# Minibinder design against a gamma-butyrobetaine hydroxylase-like domain

The target is the gamma-butyrobetaine hydroxylase-like N-terminal domain-containing protein from Hyphomicrobiales.

Target sequence: MTDISAVESATGRHHAWPTELRLSADRRRLTVSFDDGHIFALDAEYLRVESPSAEVQGHSPSERKFVGGKKDVQLIGIDRVGHYAVRLTFDDMHSSGIYSWDYLYELGRDHDATWTRYLDGLAAAGASRERPGR

Starting binder: GPIRYRRRVRPDGVPYVVVEAEMSDAAAREAVRALGESEYGPDPRLIPLPDGRWRVIVELPPEAVQ

Computed backbone of the complex, before any changes:
Amino acid sequence: MTDISAVESATGRHHAWPTELRLSADRRRLTVSFDDGHIFALDAEYLRVESPSAEVQGHSPSERKFVGGKKDVQLIGIDRVGHYAVRLTFDDMHSSGIYSWDYLYELGRDHDATWTRYLDGLAAAGASRERPGR
Amino acid sequence: GPIRYRRRVRPDGVPYVVVEAEMSDAAAREAVRALGESEYGPDPRLIPLPDGRWRVIVELPPEAVQ
């Protein structure tokens, strides 16, 4: 066994591993349970607008796009990518985001701050959470 | 993997069946898609296995399981 505990102590990293992913019947909420006891309910909209894909995140933090119109998006696909991540597919056909277990944890842990930053960015861009024509 | 069925009763006395199986990523994707179209539309639970497969768990009313 690789000495994971010693590495984690030396680097300060936490290896919280998912024990379960639960997708709501309406496909608008993904609940991720971690082996440290945390349970995070992540809205599909939140996952979509915080997609780690280059389309959303850009080349640097200042290039990050604040994508609007995703209030009603549904999560329609979850596929394994290696041992540490999933690809999430949304009904707007966005499927380029690969969400590591660590990233899902960070999204859950930092939800309030991250969501506030998104809403501020959306407002500054003159965009709305609502789809056009609705 | 083999499909397993377990009868359970909720705290309010309502019976249900736990249906679970281990399956490939592709099979799990199809299972999740099909469940989203089901009249009984349960919330699928997905446990990632070390070998890259999923354990898929759903709770269904007894009438949904022959």

All structures and binding changes here are computational predictions, and none has been checked by measurement.

## The first helix

Round 1. Arg29 to Met in the binder's first helix, compared with the starting design, produces much tighter predicted binding. Arginine forms a salt bridge with target Asp79, whereas methionine lies against target Leu23, Ile76, Gly77 and Ile78. Covering this nonpolar patch appears to outweigh losing the salt bridge and the hydrogen bonds from binder Val32 to target Arg27 and binder Pro44 to target Leu23. This design becomes the reference, the best so far, on which further replacements are made.

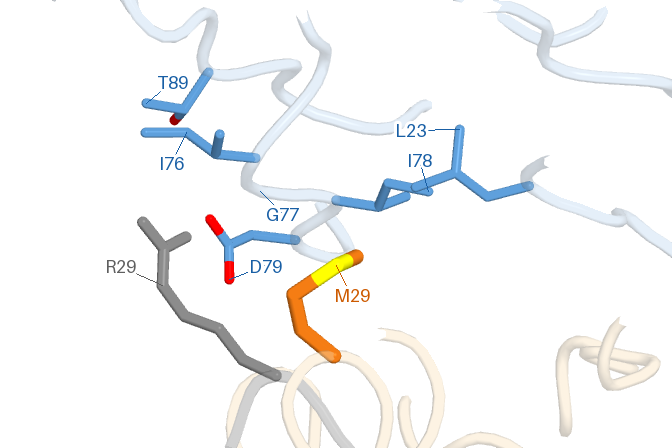
Arg29 to Met, with the old side chain gray, the new one orange, and target residues including Leu23, Ile76, Ile78 and Asp79 blue. In every panel, a dashed line is a polar contact in that particular model; only those that persist from model to model count as bonds in the text.

Round 2. Asp25 to Asn is predicted to make the binder hold the target far less well than the reference. Asparagine removes a negative charge beside target Asp79 and keeps the hydrogen bond to the target Arg80 backbone. However, binder Met29 loses target Leu23 and Ile76, and binder Val32 also leaves Leu23, which may offset the relief of repulsion.

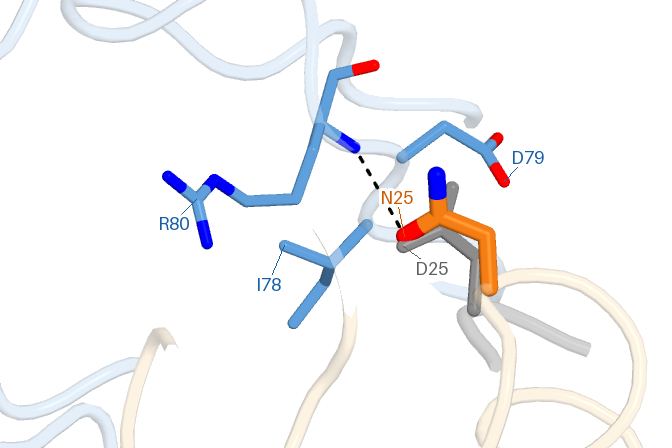
Asp25 to Asn beside target Ile78, Asp79 and Arg80.

## The pairing strand and the helix face

Round 3. Binder Leu46 to Ile is flagged as sharply down in predicted affinity. Leucine, in the third strand, pairs its backbone with target Leu21 and rests against that residue. The variant cannot be placed reliably on the target, so there are no new contacts to explain the loss.

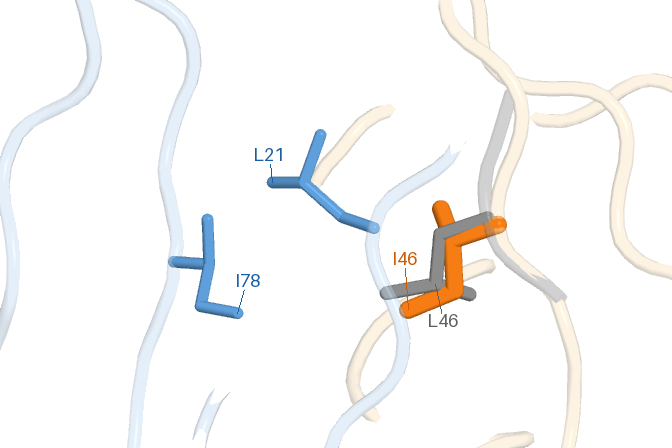
Leu46 to Ile with target Leu21 and Ile78.

Round 4. Gly36 to Ser in the binder's helix produces much looser modelled binding than the reference. Glycine only grazes target Ala25, while serine presses against it, and binder Met29 loses target Leu23. A side chain here may nudge the helix out of position.

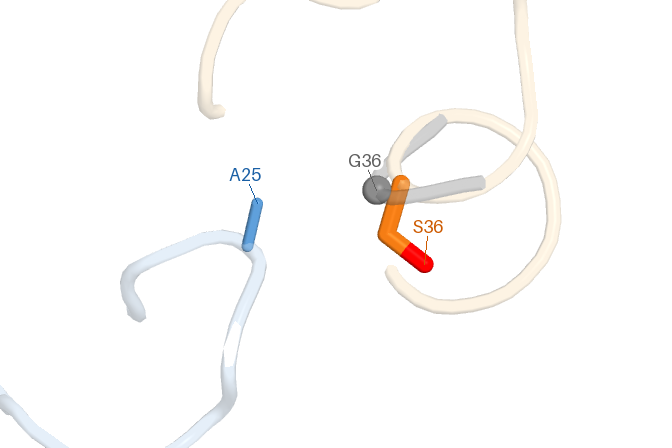
Gly36 to Ser next to target Ala25.

Round 5. Arg45 to Trp is expected to make the binder attach far more weakly. From the third strand, arginine lies along target Glu20 and Arg22, forming a salt bridge with Glu20 despite the like charge of Arg22. Tryptophan cannot supply that bridge, a plausible cost, although the variant yields no dependable model of the complex.

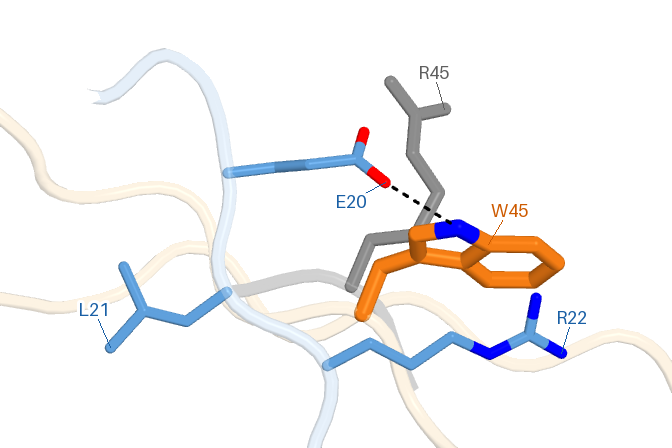
Arg45 to Trp with target Glu20, Leu21 and Arg22.

Round 6. For binder Arg45 to Ile, computed affinity is far down. Isoleucine still touches target Glu20 and Arg22, but the salt bridge is gone, as is the contact of binder Met29 with target Leu23. Together with round 5, this suggests that the attraction to Glu20 is worth more than escaping the repulsion from Arg22.

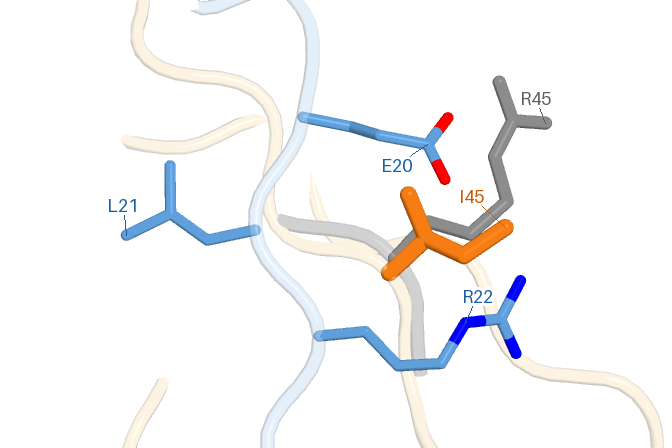
Arg45 to Ile with target Glu20, Leu21 and Arg22.

Round 7. Asp25 to Lys in the binder, set against the reference, gives much looser predicted binding. Aspartate sits near target Asp79 and hydrogen-bonds to the target Arg80 backbone. A positive charge might seem a natural partner for Asp79, but no trustworthy bound arrangement emerges, and the cause stays open.

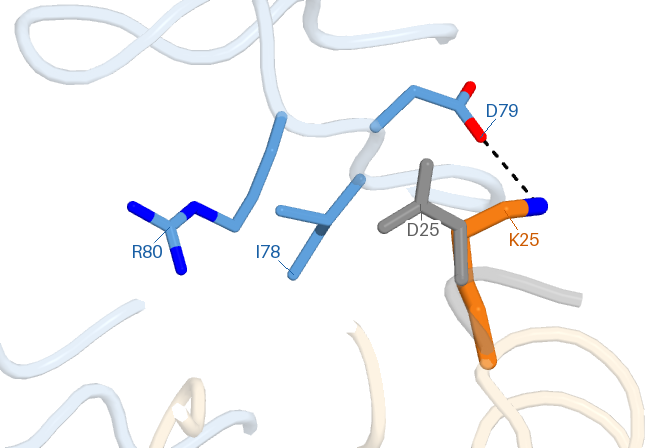
Asp25 to Lys with target Ile78, Asp79 and Arg80.

Round 8. Arg33 to His with Leu46 to Tyr makes the binder bind far worse in the prediction. Histidine meets target Arg27 more fully than arginine does, and tyrosine keeps the backbone pairing and contact with target Leu21. Elsewhere, binder Val32 loses target Leu23 and binder Asp43 loses target Ser24. The damage cannot be assigned to either replacement alone.

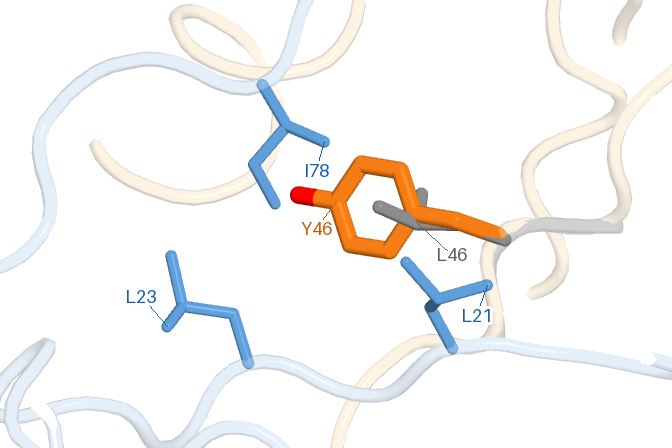
Leu46 to Tyr among target Leu21, Leu23 and Ile78.

Round 9. Binder Gly36 to Leu registers a large drop in predicted affinity. Leucine reaches target Ser24 and Ala25, and new salt bridges join binder Glu37 to target Arg27 and binder Asp43 to target Arg22. Yet binder Met29 and Val32 both leave target Leu23, and Met29 also leaves target Ile76. As with serine, added bulk seems to disturb the seating of the helix.

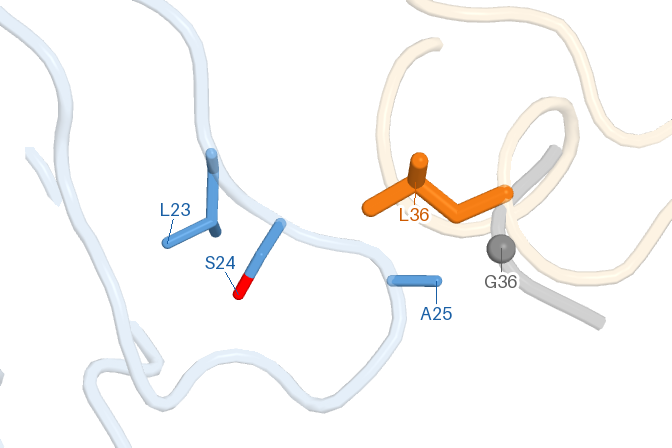
Gly36 to Leu near target Leu23, Ser24 and Ala25.

Round 10. Leu46 to Phe with Ile47 to Val in the binder produces much weaker computed binding than the reference. Phenylalanine preserves the pairing with target Leu21, and position 47 stays marginal, skimming target Thr19. Binder Met29 loses target Leu23, although binder Pro44 regains its backbone bond there and binder Asp43 gains a salt bridge with target Arg22. An aromatic ring at 46 may fit poorly, but neither this round nor round 8 isolates it.

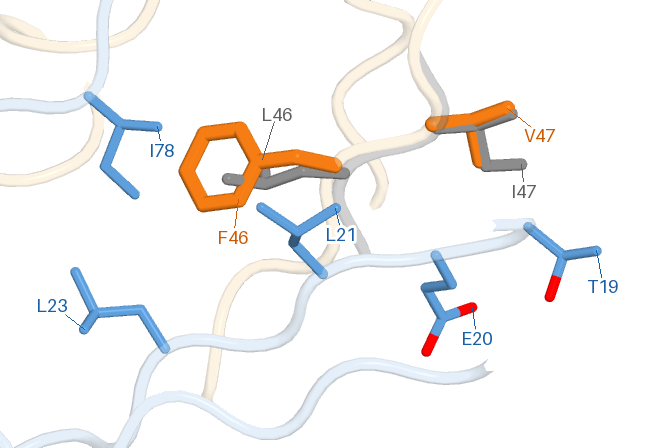
Leu46 to Phe and Ile47 to Val with target Thr19, Glu20, Leu21, Leu23 and Ile78.

Round 11. Leu46 to Pro is predicted to leave the binder far poorer at binding. Its placement on the target is uncertain. Proline lacks the amide hydrogen that can serve in pairing with target Leu21, though the other losses at this position suggest that leucine's shape matters too. The reference still carries only the Met29 replacement.

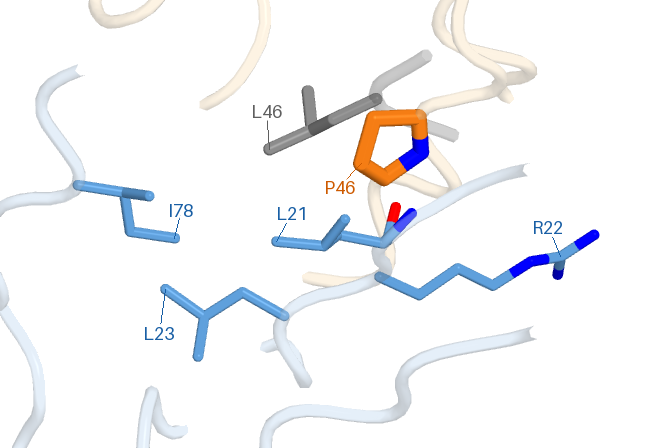
Leu46 to Pro, laid onto the earlier design's pose, with target Leu21, Arg22, Leu23 and Ile78.

## The loop into the strand, and the adjoining helix

Round 12. For binder Gly41 to Gln with Pro44 to Val, predicted affinity is up. In the loop, glycine has no steady target contact and glutamine only brushes target Ala25. At the start of the strand, valine turns proline's faint contacts into a backbone hydrogen bond with target Leu23. Binder Val32 regains its bond to target Arg27, and binder Asp43 forms a salt bridge with target Arg22.

Binder Met29 and Val32 lose target Leu23 here too, and Met29 loses target Ile76, so those losses alone cannot explain the earlier setbacks. Both replacements enter the reference.

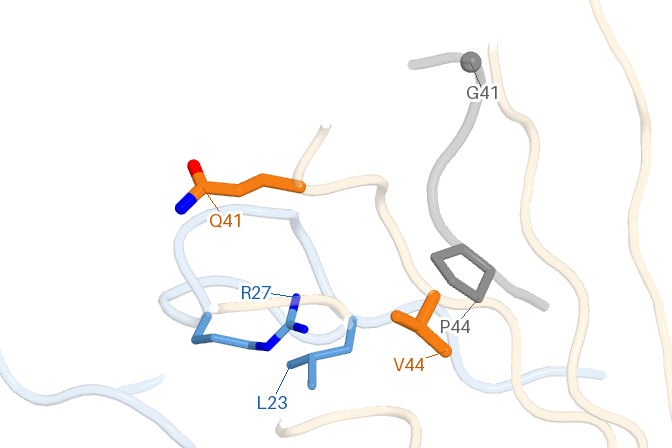
Pro44 to Val and Gly41 to Gln with target Leu23 and Arg27.

Round 13. Val44 to Pro in the binder, compared with the new reference, produces much looser predicted binding. The backbone bond to target Leu23 disappears, binder Asp43 releases target Ser24 and Ala25, and binder Val32 releases target Arg27. Because Gln41 remains, this reversal isolates the value of Val44. Valine favors an extended backbone and has an amide hydrogen, which probably helps secure the strand and the neighboring loop.

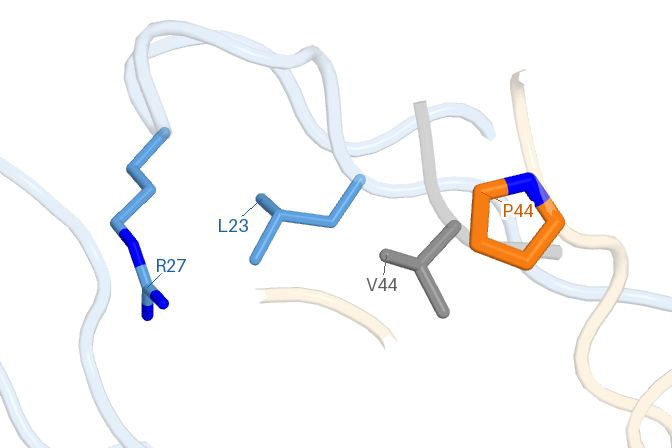
Val44 to Pro with target Leu23 and Arg27.

Round 14. Gly36 to Ala with Asp43 to Ser makes the binder a worse partner in the model. Alanine, like glycine, hardly reaches target Arg27. Serine stays against target Ser24, but trades the salt bridge with target Arg22 for a hydrogen bond and loses the bond to the target Ala25 backbone. Weaker anchoring of the loop is plausible, though alanine may contribute.

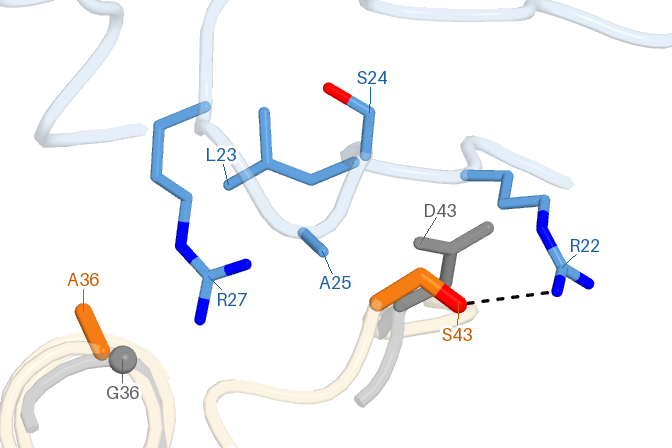
Asp43 to Ser and Gly36 to Ala with target Arg22, Ser24, Ala25 and Arg27.

Round 15. Binder Asp43 to Thr is flagged as steeply down in expected affinity. Threonine still touches target Arg22, but lacks the salt bridge, the contact with target Ser24 and the hydrogen bond to target Ala25. This single replacement suggests that a short, negatively charged side chain suits the site, where it can engage both the arginine and the nearby backbone.

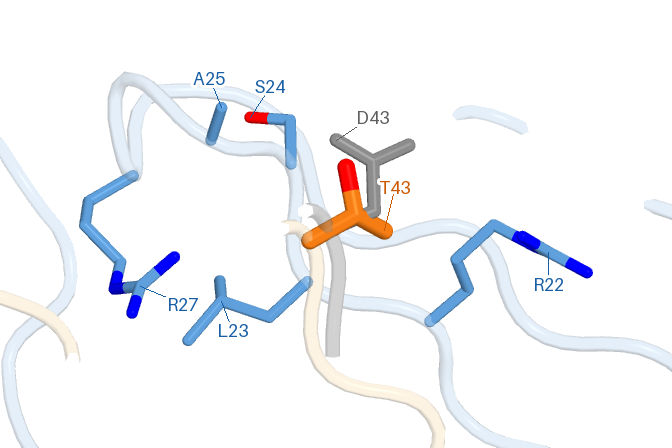
Asp43 to Thr with target Arg22, Ser24, Ala25 and Arg27.

Round 16. Asp25 to Asn in the binder's helix produces tighter predicted binding than the reference. Asparagine keeps the bond to the target Arg80 backbone and exchanges repulsion from target Asp79 for a hydrogen bond with it. Binder Pro48 also gains contact with target Leu21. In round 2, the same replacement makes no bond to Asp79 and fares badly, so the background with Gln41 and Val44 may position the amide better. Asn25 is kept.

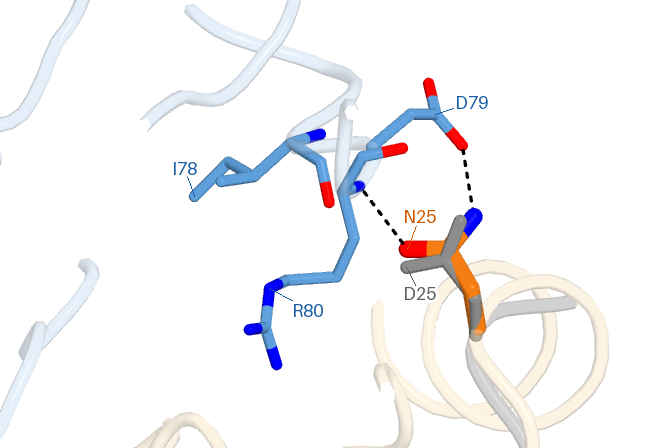
Asp25 to Asn beside target Ile78, Asp79 and Arg80.

## The whole interface

The best design overall carries Asn25, Met29, Gln41 and Val44. It is predicted to bind far better than the start, and its interface is modelled with confidence.

Final binder: GPIRYRRRVRPDGVPYVVVEAEMSNAAAMEAVRALGESEYQPDVRLIPLPDGRWRVIVELPPEAVQ

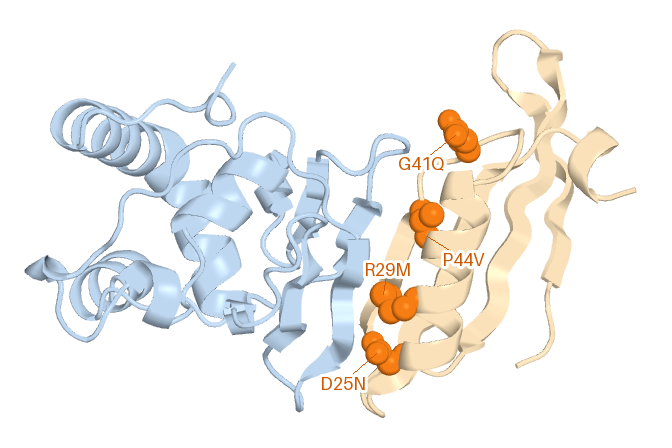
The final complex, with the target pale blue, the binder pale orange, and side chains that differ from the start as orange spheres.

The predictions favor a binder strand that pairs with the target's backbone, through Val44 at target Leu23 and Leu46 at target Leu21. Complementary charges flank this pairing, with binder Asp43 facing target Arg22 and binder Arg45 facing target Glu20. On the helix, they favor a flexible nonpolar methionine at 29 over target Gly77 and Ile78, glycine at 36 and, once Gln41 and Val44 are present, a neutral amide at 25 beside target Asp79. Binder Trp54 sits against target Leu21, Ile78, Arg80 and Val86, while the backbones of binder Leu49 and Arg53 bond to Arg80, but these positions are untested.

The predictions argue against proline at 44 or 46, isoleucine and possibly aromatic rings at 46, added bulk at 36, lysine at 25, and removing the charge at 43 or 45. Extra contacts alone do not ensure better predicted binding, and the preferred side chain at 25 depends on the rest of the interface.